Mutating a minibinder against an Imm45 family immunity protein

The target was the Imm45 family immunity protein from Aliarcobacter butzleri.

Target sequence: MIDAKNWIEIKDYDKNEIYRGSYFLFNTKYPFEDRVIMMLCQNKIDEEYPFFLITITGNKAGIFPYCVLPKDCLNKDSISVNTNWLINNWNKWVNEETALTSLYIKSNLDISEIDIILTE

Starting binder sequence: DEEFERYLKILEQYPDDPLVPNVLGLRKILEAIAKQYGPGSPEYQEAYEQLLELMEYAVERVQEKAAQ

Predicted complex (target, then binder):
Amino acid sequence: MIDAKNWIEIKDYDKNEIYRGSYFLFNTKYPFEDRVIMMLCQNKIDEEYPFFLITITGNKAGIFPYCVLPKDCLNKDSISVNTNWLINNWNKWVNEETALTSLYIKSNLDISEIDIILTE
Amino acid sequence: DEEFERYLKILEQYPDDPLVPNVLGLRKILEAIAKQYGPGSPEYQEAYEQLLELMEYAVERVQEKAAQ
Repeated sequence: MIDAKNWIEIKDYDKNEIYRGSYFLFNTKYPFEDRVIMMLCQNKIDEEYPFFLITITGNKAGIFPYCVLPKDCLNKDSISVNTNWLINNWNKWVNEETALTSLYIKSNLDISEIDIILTE
Repeated sequence: DEEFERYLKILEQYPDDPLVPNVLGLRKILEAIAKQYGPGSPEYQEAYEQLLELMEYAVERVQEKAAQ
């Protein structure tokens, strides 16, 4: 079972920019496991949807993106997702049933955390 | 595939739901996979099956909202 230890609730994330390689931990439902970690990835084949999320946990890990994010997500001065936009649009674009108090972000995964995740 | 087309026709009836543009964006990624690996490849088939599951979920959600 994945533990939220060392993860930050999205509302407490104090940066405006969320870069590719960032991770989100939240609850899902069928056809995915009840709780997943998804990675933010650049979508280089479509300027209209510049980012996507893909799960890195469970039996669907790495197969195909879960969702795309529209161009509206972009910050002006960097290739990154705007934090306020994501908070305000998570339930619309990613998962309508996510309680934002149970949505966590981490800018990078520590190698030691990978060992813990794999043993659960 | 007949199920893929059926789901797509249903989703097109709800153009204001963000699940619809989301599916359309995912289709572009699937098309890129088909171009690189071929539509007969296991890479494409695996991606296709996952998109089909996401479309089934999207159809259930848009119809559920419309019934309320």

All structures and outcomes described here were computed, and none was tested in the laboratory.

In step 1, Pro21Lys was predicted to be beneficial for binding relative to the starting design, and it became the incumbent, the design on which further mutations were made. Both proline and lysine at this position in the binder's second helix lay against target Trp93. Elsewhere, binder Gln50 gained a hydrogen bond to the backbone of target Pro65, but the contacts at position 21 itself did not explain the gain.

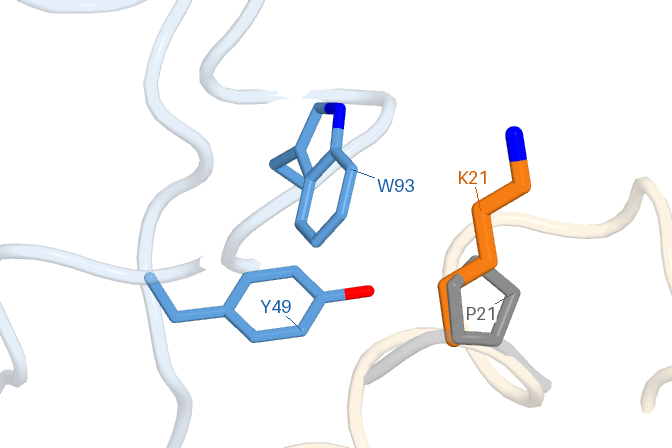
Pro21Lys, with the old side chain in gray, the new one in orange and target Tyr49 and Trp93 in blue. The close-ups each come from a single predicted structure, whose polar contacts are dashed; the text follows the consensus of the predictions, so the two can differ.

In step 2, the Asn22Gly/Gln50Met/Leu54Asp/Glu56Gln change seemed to hurt predicted binding and was discarded. Glycine gave up the hydrogen bonds from binder Asn22 to the backbone of target Val68 and Trp93. In the third helix, methionine traded the bonds from Gln50 to the target backbone for wider packing, while aspartate lost the leucine's hold on target Pro31, Phe32 and Tyr66. Any of these losses could have contributed.

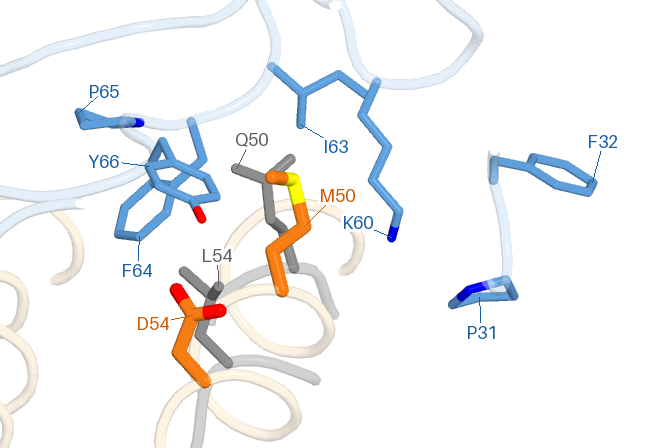
Gln50Met/Leu54Asp near target Pro31, Phe32, Phe64 and Tyr66.

In step 3, Gln50Phe/Leu54Tyr, when placed in the incumbent, shifted modelled binding unfavorably and was dropped. Binder Phe50 spread over target Phe32, Lys60 and Ile63 through Tyr66, but could not replace the glutamine's hydrogen bonds. Binder Tyr54, though larger than leucine, only grazed target Tyr66.

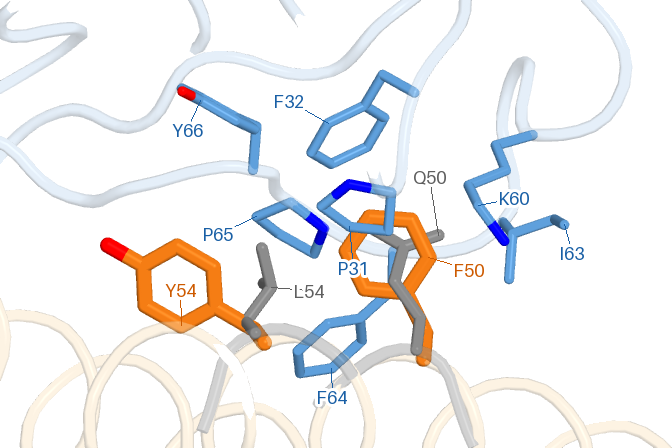
Gln50Phe/Leu54Tyr near target Phe32, Ile63, Phe64 and Tyr66.

In step 4, Gln50Phe alone was predicted to be detrimental to binding, so the incumbent stood. The ring rested on target Phe32, Lys60, Ile63 and Phe64, whereas glutamine had hydrogen-bonded to the backbone of target Phe64 and Pro65. In this background, the added packing apparently did not repay the lost bonds.

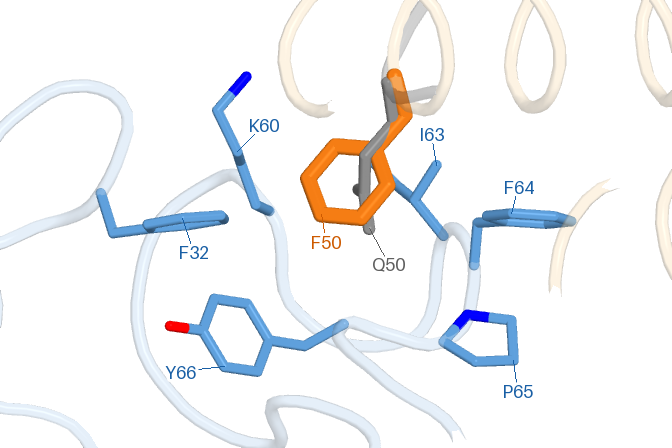
Gln50Phe near target Phe32, Lys60, Phe64 and Pro65.

In step 5, Lys21Ile/Lys28Leu/Glu53Lys appeared to hurt predicted binding badly and was rejected. The binder could not be placed reliably on the target, so the new contacts were unknown. In the incumbent, binder Lys28 had formed a salt bridge with target Asp46, and binder Glu53 another with target Lys60. Removing one charge and reversing the other was a plausible cause.

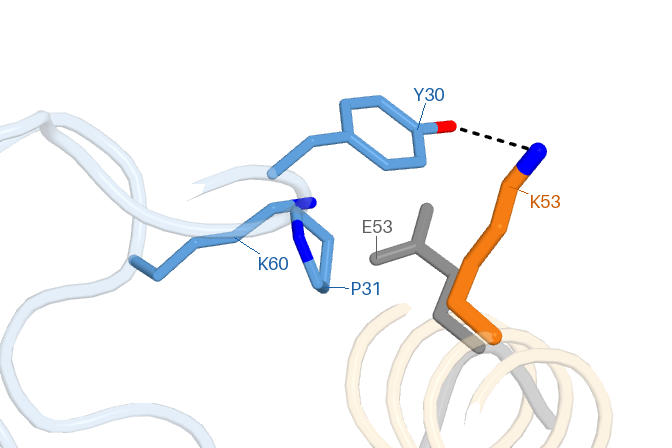
Glu53Lys near target Tyr30, Pro31 and Lys60.

In step 6, Ile29Phe/Ala32Gly/Leu54Ile moved computed binding sharply in the unfavorable direction and was set aside. Binder Phe29 reached target Phe52 but left target Asn43 and Ile45, and glycine lost the alanine's contact with that same Ile45. Binder Ile54 sat only loosely near target Pro65 and Tyr66. Leucine and isoleucine have the same size but branch differently, so they need not fit the same surface.

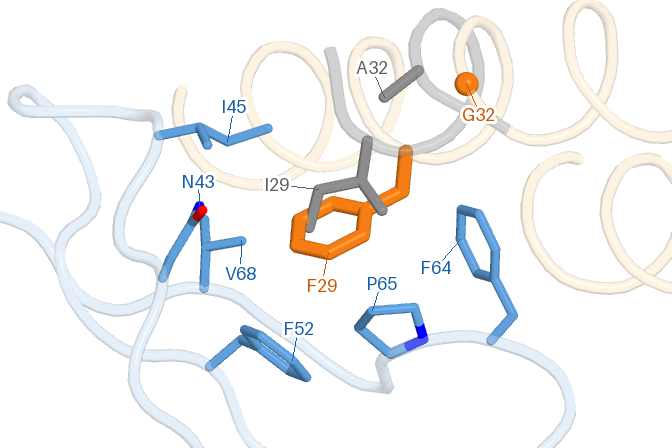
Ile29Phe/Ala32Gly near target Asn43, Ile45, Phe52 and Phe64.

In step 7, Gln50His/Glu53Lys was predicted to be strongly detrimental to binding and was not kept. Histidine touched target Phe32, Ile63 and Phe64 without the glutamine's backbone bonds. Binder Lys53 put a positive charge beside target Lys60, where glutamate had made a salt bridge. Turning attraction into repulsion probably mattered, although the step did not separate the two mutations.

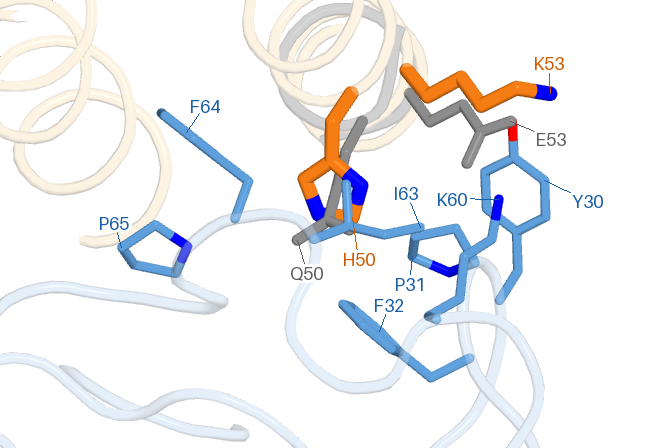
Gln50His/Glu53Lys near target Pro31, Lys60 and Phe64.

In step 8, the Gly25Ala/Leu54Arg/Glu60Arg change seemed to help predicted binding and gave a new incumbent. The methyl group of binder Ala25 settled against target Tyr49 and Val68, which glycine had hardly reached. Binder Arg54 gave up the leucine's contacts with target Pro31 and Phe32, but lay along target Tyr66 and hydrogen-bonded to its backbone. Either could have helped, while position 60 had no lasting contact before or after. Meanwhile, binder Tyr57 gained a hydrogen bond to target Glu96, and binder Gln50 exchanged its bonds to the target backbone for packing on target Lys60 and Ile63.

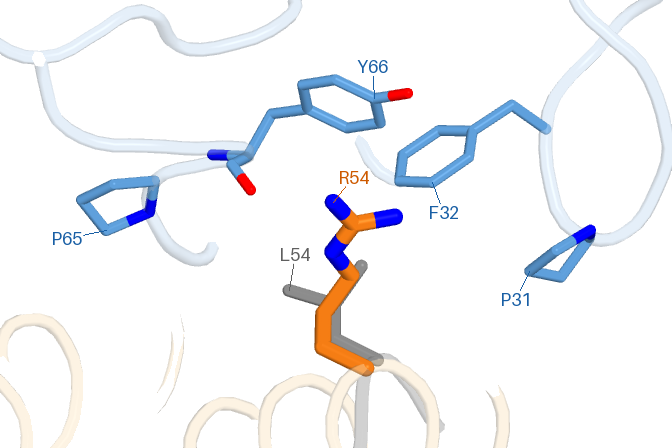
Leu54Arg near target Pro31, Phe32, Pro65 and Tyr66.

In step 9, Glu46Asp left modelled binding about where it was and was not adopted. The shorter side chain kept its charge but largely withdrew from target Ile63, suggesting that this contact counted for little.

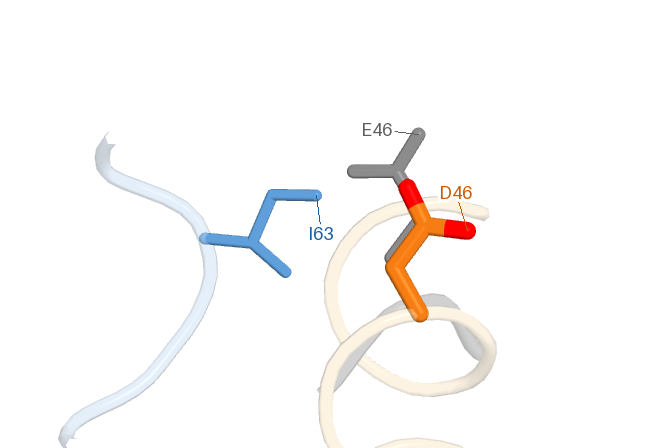
Glu46Asp beside target Ile63.

In step 10, Ile29Tyr was predicted to be highly detrimental to binding and was discarded. Tyrosine kept the isoleucine's contacts with target Ile45, Phe64 and Pro65, reached target Phe52 and hydrogen-bonded to target Asn43. However, binder Leu26 lost target Cys67 and Val68, and binder Leu30 lost target Phe64. The bulky ring seemed to gain its contacts at its neighbors' expense.

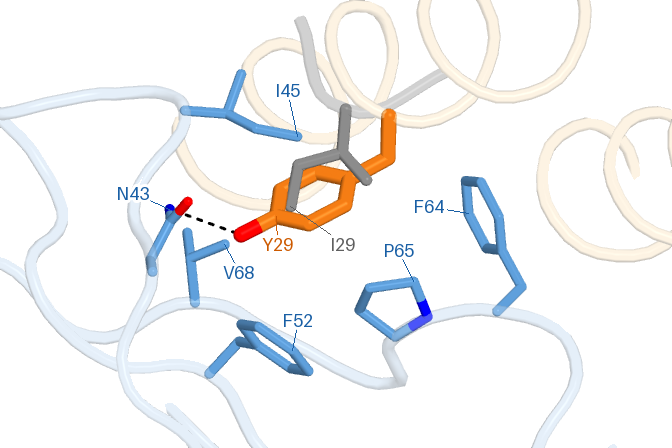
Ile29Tyr near target Asn43, Ile45, Phe52 and Phe64.

In step 11, Lys28Ile/Leu30Tyr appeared to hurt computed binding, and the incumbent remained. Isoleucine could not maintain the lysine's salt bridge with target Asp46. Tyrosine met target Phe64 as leucine had, but binder Leu51 lost its contact with that ring. Either the missing charge or the altered packing might have been responsible.

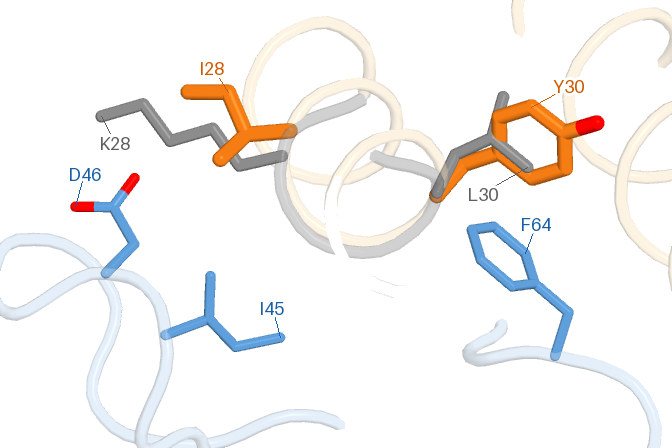
Lys28Ile/Leu30Tyr near target Ile45, Asp46 and Phe64.

In step 12, Glu46Asp/Gln50Phe shifted predicted binding favorably, and both mutations were carried forward. Binder Asp46 only brushed target Ile63, while binder Phe50 kept the glutamine's packing and extended it to target Phe32, Pro65 and Tyr66. Since Glu46Asp alone had been neutral in this incumbent, the gain pointed to the phenylalanine or to the pairing. Unlike in step 4, the glutamine had already lost its backbone hydrogen bonds, so replacing it probably cost less. A rejected mutation can be worth revisiting once its surroundings change.

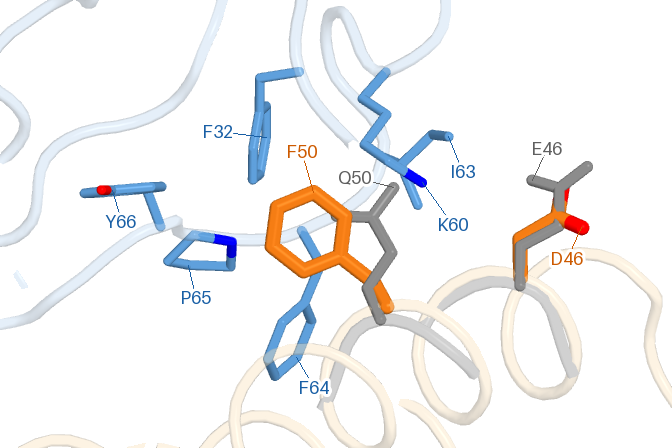
Glu46Asp/Gln50Phe near target Phe32, Ile63, Phe64 and Tyr66.

In step 13, Val23Ile/Ala34Leu/Arg61Lys was predicted to be neutral for binding and was not retained. Binder positions 23 and 34 made no consistent contact with the target in either form, and lysine preserved the arginine's salt bridge with target Glu96.

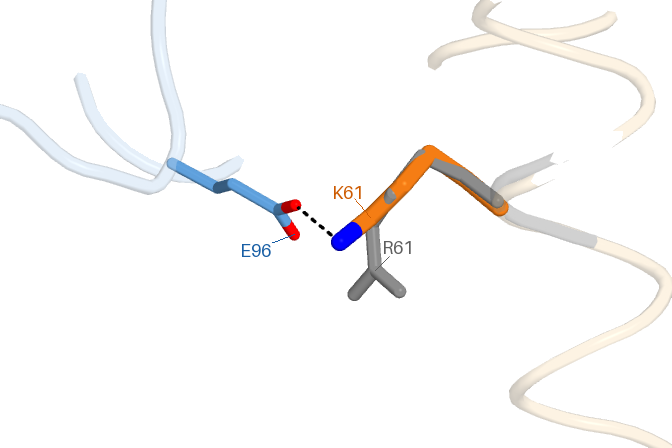
Arg61Lys beside target Glu96.

In step 14, the Leu30Ile/Glu53Tyr/Arg54Phe/Tyr57Gly change seemed to hurt modelled binding severely and was rejected. No trustworthy arrangement of the complex emerged. The mutations removed the side chains behind the salt bridge to target Lys60 and the hydrogen bonds to target Tyr66 and Glu96, which may have been too much polar anchoring to lose at once.

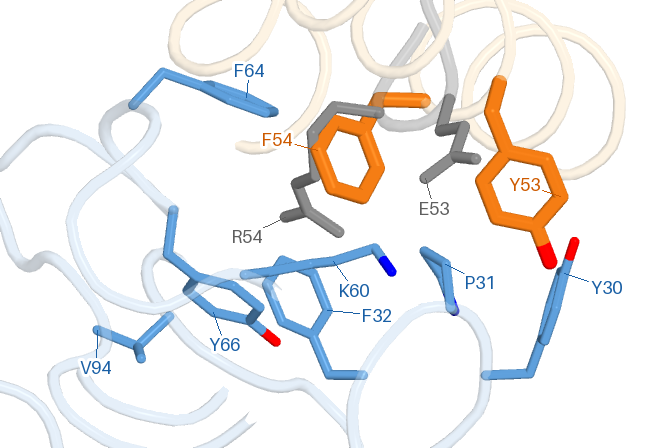
Glu53Tyr/Arg54Phe near target Pro31, Phe32, Lys60 and Tyr66.

In step 15, Arg61Lys alone left predicted binding essentially unchanged, and the incumbent stood. Lysine, like arginine, lay against target Glu96 and formed a salt bridge with it, so either positive side chain appeared to serve.

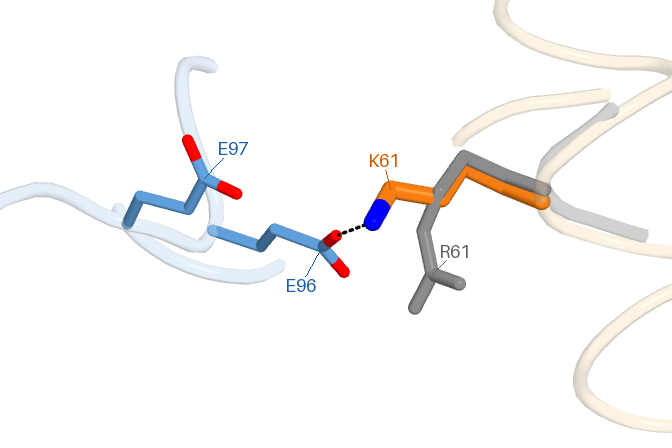
Arg61Lys near target Glu96 and Glu97.

In step 16, Val20Thr/Ile33Val/Tyr57Glu/Arg61Lys was predicted to be beneficial for binding and became the incumbent. Binder Glu57 replaced the tyrosine's hydrogen bond to target Glu96 with a salt bridge to target Lys29, and binder Lys61 paired with both target Glu96 and Glu97. These attractions may have outweighed the like charges that also came close, binder Glu57 to target Glu97 and binder Lys61 to target Lys29. Binder Val33 mostly let go of target Phe64, and position 20 had no stable contact. No single mutation could be credited.

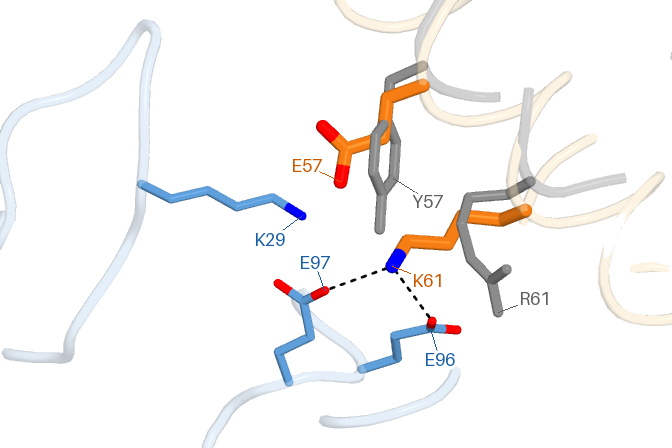
Tyr57Glu/Arg61Lys near target Lys29, Glu96 and Glu97.

In step 17, Leu26Val/Leu51Phe/Glu53Trp/Arg54Leu seemed to hurt predicted binding greatly and was discarded. The shorter binder Val26 no longer reached target Pro65 or Val68, while binder Phe51 stayed on target Phe64. Tryptophan covered target Pro31, Phe32 and Tyr66 but forfeited the salt bridge to target Lys60, and leucine lost the arginine's bond to the target Tyr66 backbone. The bridge from binder Glu57 to target Lys29 also disappeared. The added hydrophobic surface apparently could not offset these losses.

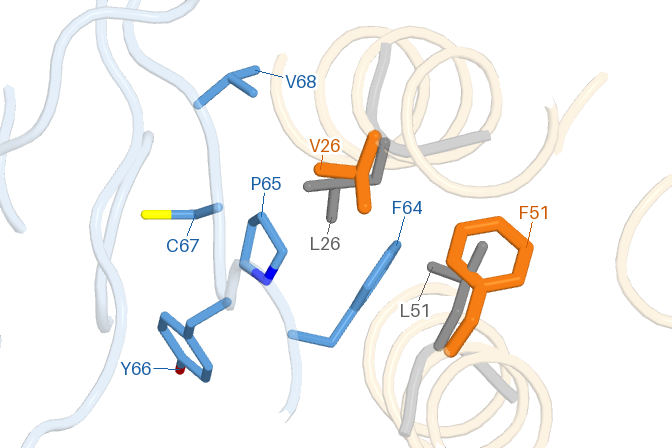
Leu26Val/Leu51Phe near target Phe64, Pro65, Cys67 and Val68.

The best design overall was the incumbent from step 16, carrying Val20Thr/Pro21Lys/Gly25Ala/Ile33Val/Glu46Asp/Gln50Phe/Leu54Arg/Tyr57Glu/Glu60Arg/Arg61Lys. It was predicted to bind far better than the starting design, and its interface was modelled with confidence.

Final binder sequence: DEEFERYLKILEQYPDDPLTKNVLALRKILEAVAKQYGPGSPEYQDAYEFLLERMEEAVRKVQEKAAQ

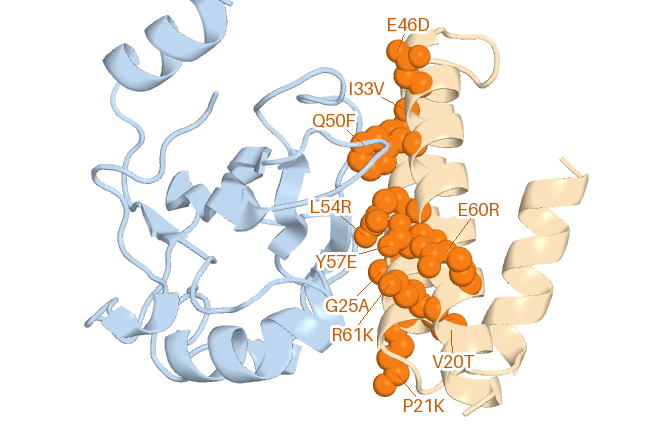
The whole final complex, with the target in pale blue, the binder in pale orange and the side chains that differ from the start as orange spheres.

The predictions favored a binder that surrounded target Phe64 with aliphatic side chains, supplied by Leu26, Ile29, Leu30, Ala47 and Leu51. Beside this core, they favored a small Ala25 against target Tyr49 and Val68, and an Asn22 that bonded to the target backbone, with binder Pro18 and Lys21 on target Trp93. At binder position 54, the favored designs carried arginine, which could both pack on target Tyr66 and bond to its backbone. Phenylalanine suited position 50 only in a background where glutamine no longer made its hydrogen bonds. Around the edge, the predictions favored complementary charges: binder Lys28 for target Asp46, binder Glu53 for target Lys60, binder Glu57 for target Lys29, and a positive residue at 61 for target Glu96.

The clearest things to avoid were an aromatic ring at binder position 29 and the loss of binder Glu53. Every design with either fared far worse in the predictions, although Glu53 was never mutated alone. Combinations that removed binder Asn22 or Lys28, or shortened Leu26, were also disfavored. In general, extra packing was a poor predicted trade when it cost a salt bridge, a hydrogen bond to the target backbone or the fit of neighboring side chains.